User: The target is the Mor transcription activator domain-containing protein from Bacillota.

Target sequence: MRYVNAHDVLPEELLMEIQKYVQGDLIYVPKPQKERIQWGALSGERQRLQKRNEHIKEQYQDGMPLLKLAEQYHLSIETIKKIIYKK

Starting minibinder sequence: SEENEPELALESPNKKGILYLYIYKKGRLLLFVKKDGKYIYSHRFSREELKRLLSKFRRHAKKSPNPIIEEIVASLEKSLAQ

Folding the sequences together gives this model.
């Protein structure tokens, strides 16, 4: 893999075109997804794991590579695959 | 197997973190932003968006030789052919 600074290799016009896709609503999330308020005495860890797994699935559907998901969540690729493909 | 790393990664700072554009050998493009070591956004390109990018990149490729732009053009063409 080659790693380059975009400013060094792209004309400004092209760089600005790419940046356009992330300038607006970078953190636009379906509004109120979550008011994760209930800490159910039951198991905070179970709720955290469920929320984590939902986020992993959403990011995968949005195009995040398995390797980057594993890196972001500190999980093995096999675990990420199980979360995404479970059933 | 599609678990290969991208062949080329472009990076650029922006106000929300660091923008990355990953270019894959088989024609996939991935655009995302990282902040404080965490992925905070990813963008899924529609076909219309890919066509627009291809048109603009082709125009610049015609103006002067640029191996990186040519590689991106090839990846965009592969994405649209799928």
């Amino acid at each position: 893999m080659r790693y380059v600074n975009a400013h060094d290799v792209l004309p400004e016009e092209l760089l600005m075109e790419i940046q356009k896709y992330v300038q607006g609503d970078l953190i636009y999330v379906p509004k109120p997804q979550k008011e994760r308020i209930q800490w159910g005495a039951l198991s905070g860890e179970r709720q955290r794991l469920q929320k984590r797994n939902e986020h992993i699935k959403e990011q995968y559907q949005d195009g995040m590579p398995l390797l980057k998901l594993a890196e972001q969540y500190h999980l093995s690729i096999e675990t990420i695959k199980k979360i995404i493909y479970k059933k | 197997s599609e678990e290969n790393e991208p062949e080329l990664a472009l990076e650029s700072p922006n106000k929300k973190g660091i923008l990355y554009l990953y270019i894959y050998k088989k024609g996939r493009l991935l655009l995302f932003v990282k902040k404080d070591g965490k992925y905070i956004y990813s963008h899924r390109f529609s076909r219309e968006e890919l066509k627009r990018l291809l048109s603009k990149f082709r125009r610049h490729a015609k103006k002067s030789p640029n191996p990186i732009i040519e590689e991106i053009v090839a990846s965009l063409e592969k994405s649209l052919a799928q």

All structures and effects on binding here are computed, not measured, and reflect how a structure prediction model judges the interface.

What does Y24F/I69V do to the binder?

Advisor: Predicted binding is unchanged, although the pose shifts. Strand position 24 has no stable target contact with either ring. In the second helix, the smaller valine still packs against the target's P11 and L14, as I69 does. The parent sequence stays as it is.

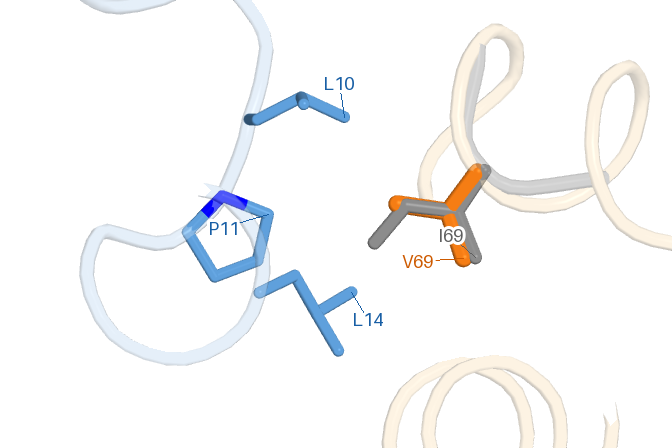
I69V near target L10, P11 and L14, with the old binder overlaid on the new pose, the old side chain gray, the new one orange and target residues blue. In every panel, a dashed line is a polar contact in that particular model; a bond that most other predictions lack is treated as absent in the text.

User: What about E2D?

Advisor: This mutation is predicted to be beneficial. Neither acid makes a lasting target contact from this N-terminal loop, but nearby binder N4 gains a hydrogen bond to the backbone of target Y60 and packs against Y60 and G63. The shorter side chain may help the loop settle onto the target. The mutant becomes the parent sequence.

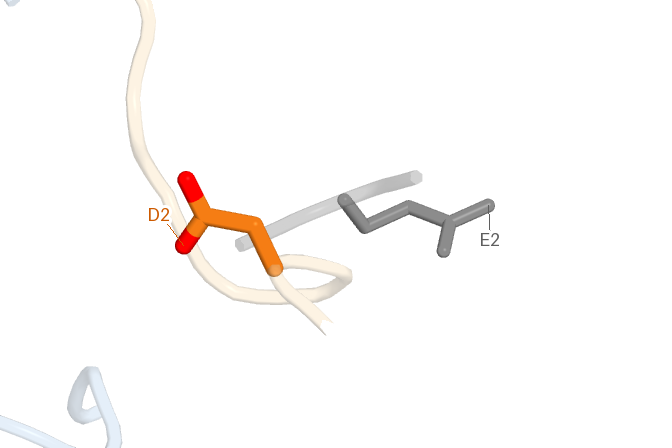
E2D, with no target residue close enough to be drawn.

User: How does H60A fare?

Advisor: Predicted binding is reduced. From the first helix, binder H60 packs against target P11, E13 and L14 and hydrogen-bonds to E13. Alanine reaches only P11, and binder N4 also loses contacts. A few new ones form elsewhere, but apparently cannot replace a ring that offers both packing and a polar partner. H60 stays.

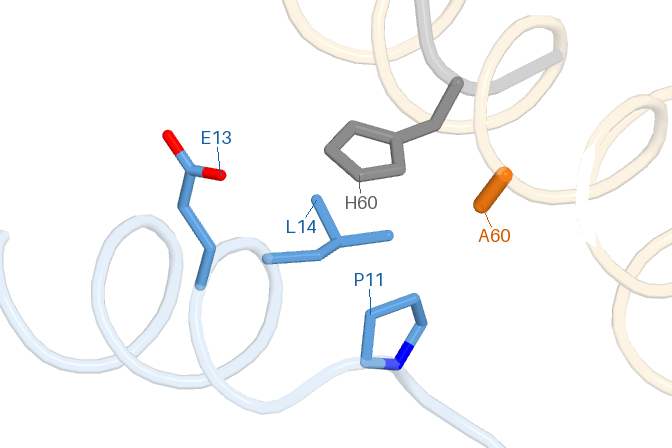
H60A beside target P11, E13 and L14.

User: And A9V/K34N?

Advisor: The pair is predicted to be neutral and is not kept. In the binder's first strand, valine preserves alanine's backbone hydrogen bonds to target R2 and V4 and its packing on M1 and Y3. K34N removes a positive charge close to target K68, but binder S12 and P13 lose their hydrogen bonds to target Q19, so gains and losses may cancel.

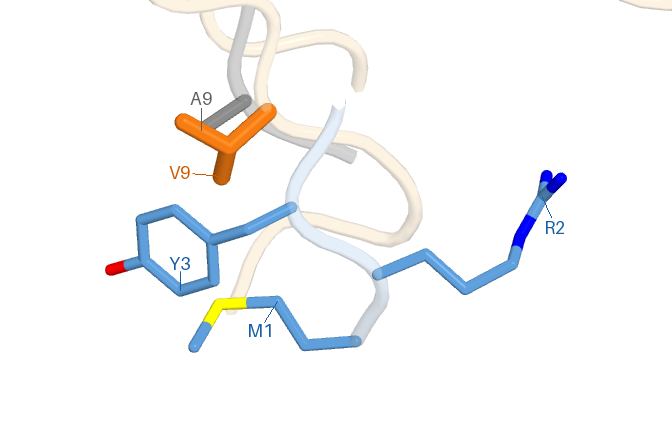
A9V beside target M1, R2 and Y3.

User: What happens with L30M/V33L?

Advisor: Predicted binding is improved, and both mutations enter the parent sequence. These third-strand positions actually touch less: M30 keeps target D62 but gives up G63 and M64, while L33 loses V22. Elsewhere, binder F32 gains packing on target G63, binder L10 packs on A6, and binder D2 hydrogen-bonds to Y60. The benefit may come from this rearrangement, and neither mutation can be credited alone.

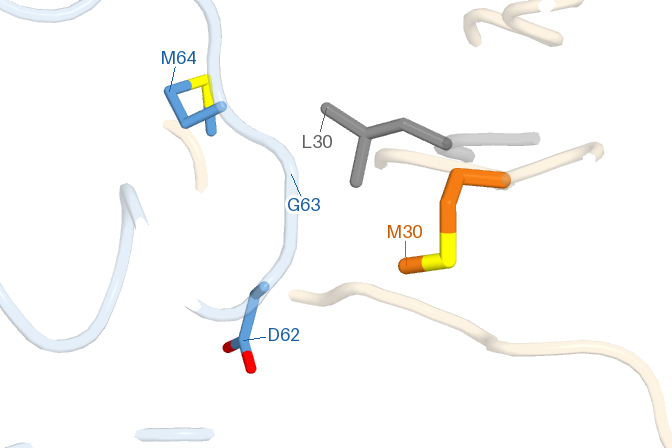
L30M beside target D62, G63 and M64.

User: What is the effect of A9S/N14E?

Advisor: This mutant is predicted to be deleterious, so it is dropped. S9 keeps the strand pairing and the contact with target Y3. In the following loop, E14 hydrogen-bonds to target Q19, which N14 only grazes, but binder S12 loses its own bond to Q19. That trade, or a polar serine against the Y3 ring, could explain the decline.

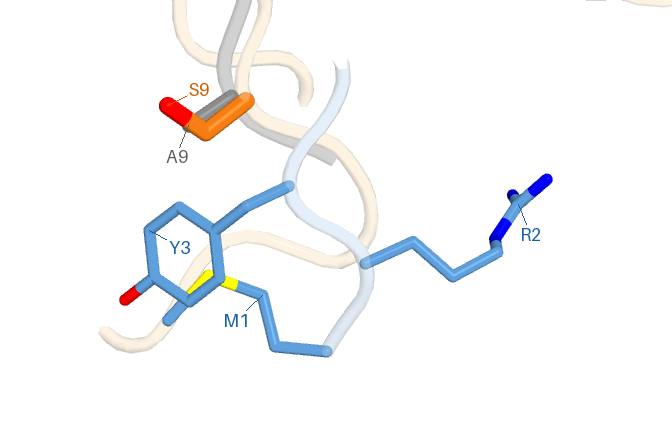
A9S beside target M1, R2 and Y3.

User: And E11L/E49L?

Advisor: Predicted binding is sharply reduced, and the mutant is discarded. In the parent sequence, strand residue E11 pairs through its backbone with target V4 and A6, and helix residue E49 packs on target Y21. The mutant has no reliable pose, so its contacts cannot show why replacing two acids with hydrophobic side chains fares so poorly.

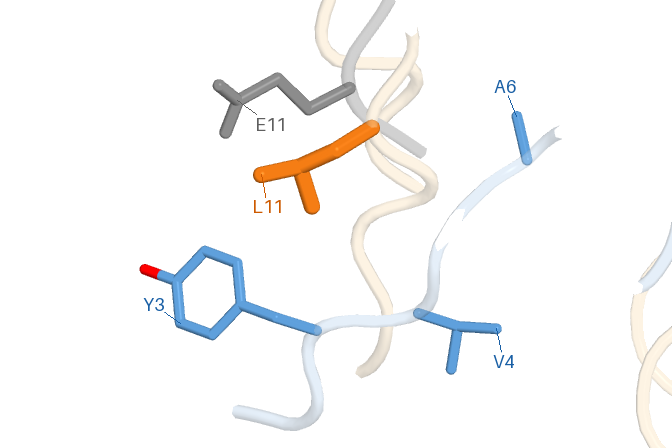
E11L with target Y3, V4 and A6.

User: What does Y22W/Y41D do?

Advisor: It is predicted to be deleterious and is not carried forward. In the second strand, W22 extends tyrosine's contact with target P65 to M64 and K68. In the fourth, Y41 packs on target V22 and L26 and hydrogen-bonds to the Y21 backbone, whereas D41 keeps V22, loses L26 and bonds to the Q23 backbone instead. A small charged group probably suits this hydrophobic patch poorly, though W22 may share the blame.

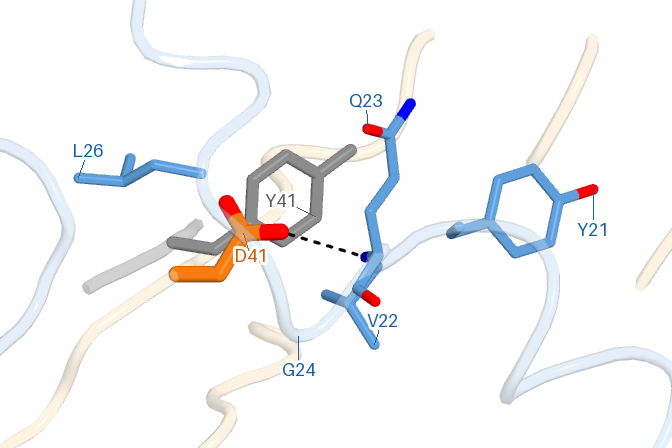
Y41D among target Y21, V22, Q23, G24 and L26.

User: How about L8V/E49N?

Advisor: Predicted binding is greatly reduced, so the parent sequence stands. First-strand L8 packs against target R2 and V4, while the shorter valine only brushes R2. N49 still touches target Y21, but binder I69 loses P11 and L14. Weaker hydrophobic packing is a plausible cause. However, this mutant and E11L/E49L both remove E49, so that acid may matter too.

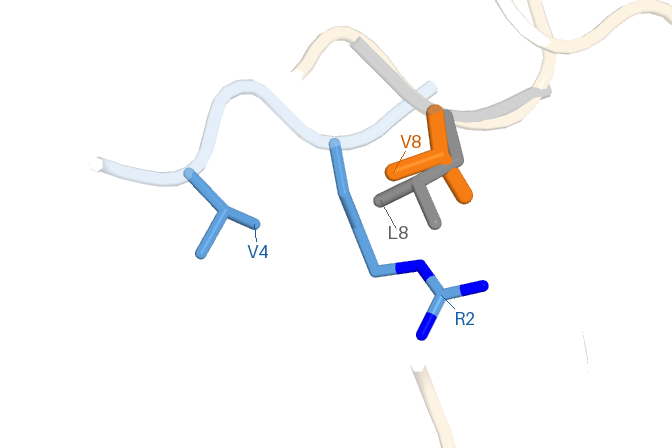
L8V beside target R2 and V4.

User: What about R28W/R59K?

Advisor: The pair is predicted to be strongly deleterious and is set aside. Strand residue R28 just skims target G63, tryptophan makes no stable contact, and helix position 59 makes none with either side chain. These local contacts do not explain so large a drop. It may be indirect, since binder D2 loses its hold on target Y60 and L66.

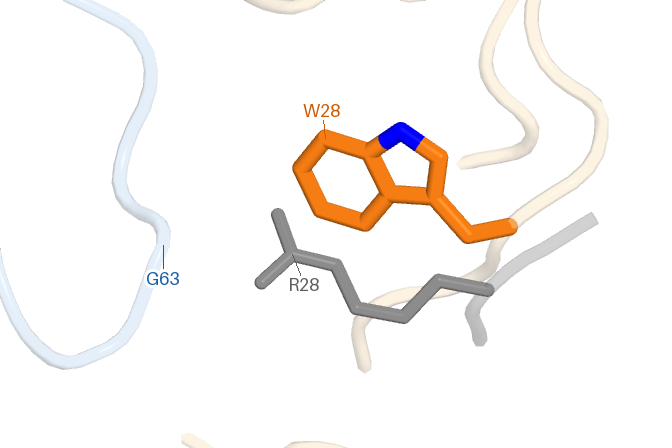
R28W near target G63.

User: And Y39H/S42D?

Advisor: Predicted binding is much reduced, and neither mutation is kept. Fourth-strand Y39 packs on target M64 and K68 and makes backbone hydrogen bonds to Q59 and Q72, all of which histidine loses. S42 lies at the edge of target D62, where an aspartate could be repelled, and D42 makes no lasting contact. Binder D2 again lets go of Y60 and L66, suggesting that this whole side of the interface loosens.

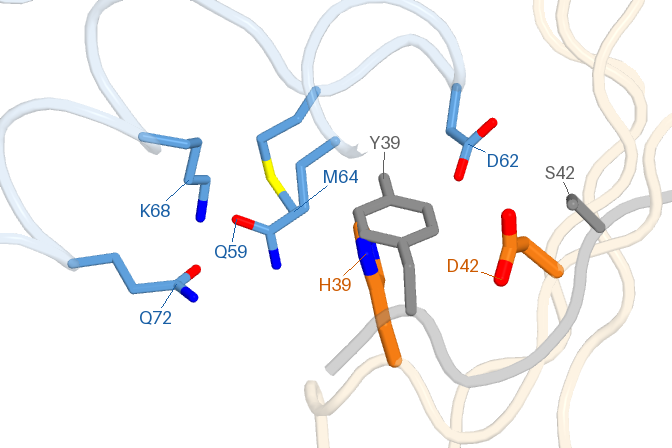
Y39H/S42D with target Q59, D62, M64, K68 and Q72.

User: How does A9V/R52H fare?

Advisor: Predicted binding is improved, and this becomes the parent sequence. V9 retains the strand pairing and packs on target M1 as well as Y3. In the first helix, H52 hydrogen-bonds to target E17, which arginine hardly reaches, and binder K16 gains a bond to the target's G24 backbone. A9V is neutral alongside K34N, which hints at a role for H52, but the backgrounds differ and neither mutation is isolated.

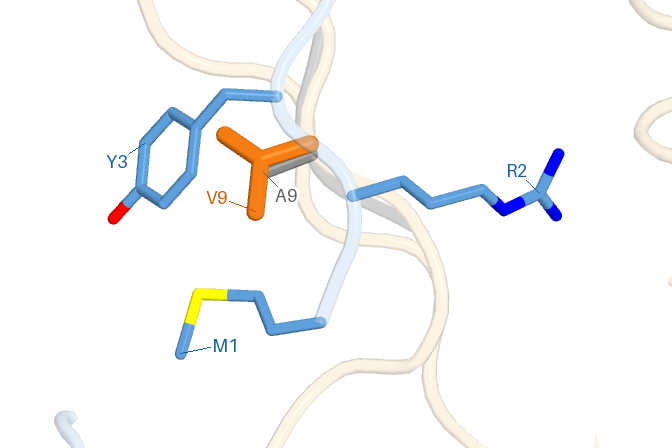
A9V beside target M1, R2 and Y3.

User: What happens with S12M/E71D?

Advisor: The mutant is predicted to be beneficial, and both mutations are carried forward. In the first strand, S12 offers a hydrogen bond to target Q19, whereas methionine packs against A6, I18 and Q19. Its neighbors also gain contacts, E11 with target Y3 and P13 with target H7. In the second helix, D71 preserves glutamate's salt bridge to target R2. Filling a partly hydrophobic space with methionine is the likelier explanation, although the two changes come together.

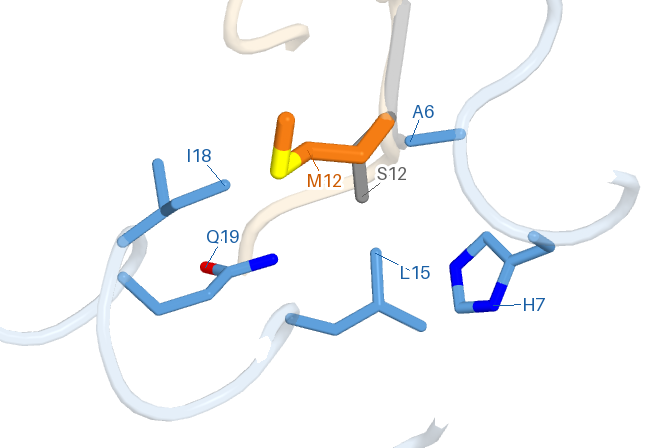
S12M among target A6, H7, L15, I18 and Q19.

User: What does Y41F do?

Advisor: Predicted binding is unchanged, and the parent sequence keeps tyrosine. Phenylalanine loses the hydrogen bond to the target's Y21 backbone, but stays on L26 and packs on V22 in place of Q23. The ring therefore seems to matter more than its hydroxyl, consistent with the decline for the mutant carrying Y41D.

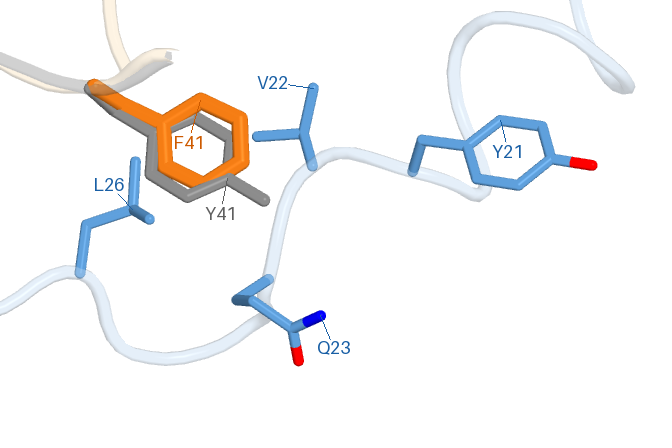
Y41F beside target Y21, V22, Q23 and L26.

User: And Y22W/Y39H?

Advisor: This pair is predicted to be highly deleterious and is discarded. Position 22 loses target P65, and position 39 loses Q59, M64 and Q72. Binder D2 and N4 also shed contacts with target L66 and Y60. Both mutants containing Y39H fall steeply, which suggests that Y39 anchors this region, though each carries a second mutation.

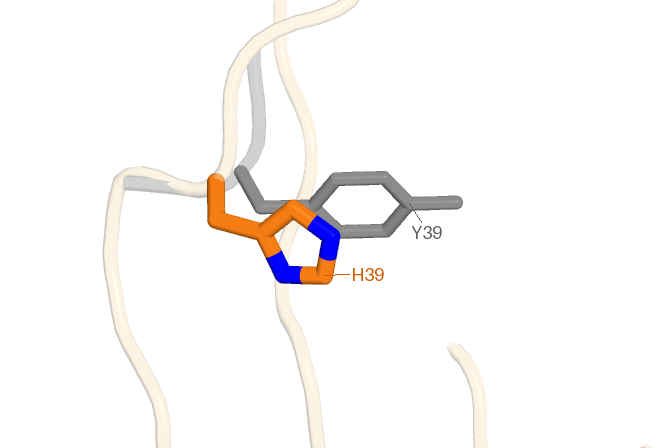
Y39H, with the old binder overlaid on the new pose and no target residue close enough to be drawn.

User: What about Y41F/P67E?

Advisor: The combination is predicted to be neutral, leaving the parent sequence in place. F41 again trades the hydrogen bond and Q23 contact for packing on target V22, while keeping L26. In the second helix, P67 has no stable target contact, and glutamate only grazes target R2 without forming a salt bridge. Since Y41F alone is neutral, P67E appears to add little.

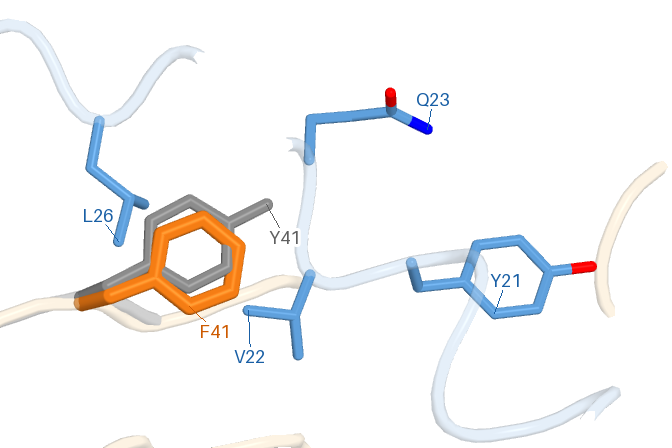
Y41F beside target Y21, V22, Q23 and L26.

User: How does Y22D/Y41F fare?

Advisor: Predicted binding is reduced, so the mutant is not kept. D22 forms a salt bridge with target K68 but gives up tyrosine's packing on P65, and F41 now touches only V22. The N-terminal loop also rearranges, with binder E5 replacing D2 against target L66. Because Y41F alone is neutral, Y22D is the likely cause: the new charge pair seems a poor substitute for the ring.

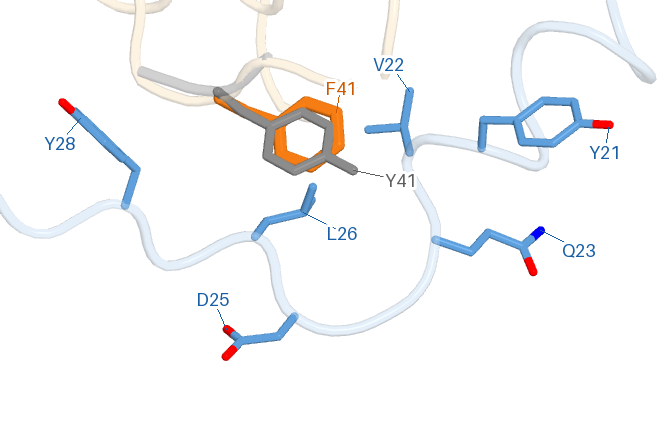
Y41F among target Y21, V22, Q23, D25, L26 and Y28.

User: Which design is best overall, and what does this target want from a binder?

Advisor: The best design carries E2D/A9V/S12M/L30M/V33L/R52H/E71D. Its predicted binding is greatly improved over the start, and its interface is modelled with confidence.

Final sequence: SDENEPELVLEMPNKKGILYLYIYKKGRLMLFLKKDGKYIYSHRFSREELKHLLSKFRRHAKKSPNPIIEDIVASLEKSLAQ

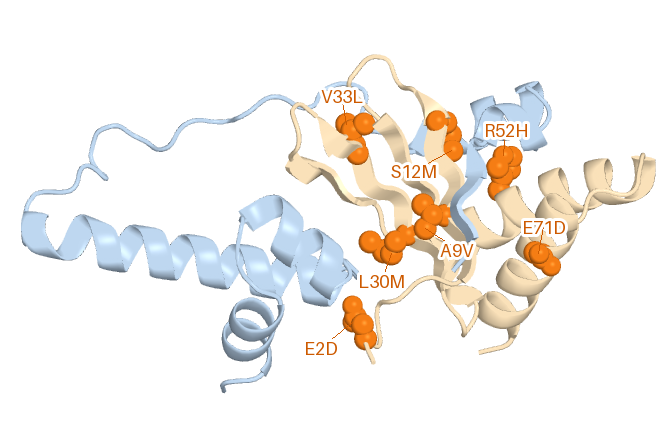
The final complex, with the target pale blue, the binder pale orange and side chains that differ from the start as orange spheres.

The predictions favor a binder strand, positions 7 to 11, that pairs with the target's backbone at R2, V4 and A6. It is best supported by hydrophobic side chains: leucine at 8 and 10, valine at 9, and methionine at 12 reaching target A6 and I18.

On the helices, they favor binder F57 and isoleucine or valine at 69 against the target's P11 and L14 patch. Around it, histidines at 60 and 52 bond to target E13 and E17, and an acid at 71 pairs with target R2.

Across the sheet, the favored residues are tyrosine at 22 on target P65, tyrosine at 39 on target M64 and Q72, and tyrosine or phenylalanine at 41 by target V22 and L26. Binder D2 and N4 add contacts around target Y60 and L66, and several mutants with reduced predicted binding lose some of these.

The predictions argue against cutting H60 down to alanine or swapping the ring at 22 for an acid. With less certainty, because the mutations come in pairs, they also disfavor shortening L8, replacing Y39 or E49, and placing aspartate at 41 or 42. A new hydrogen bond or salt bridge does not appear to be worth having when it costs established packing.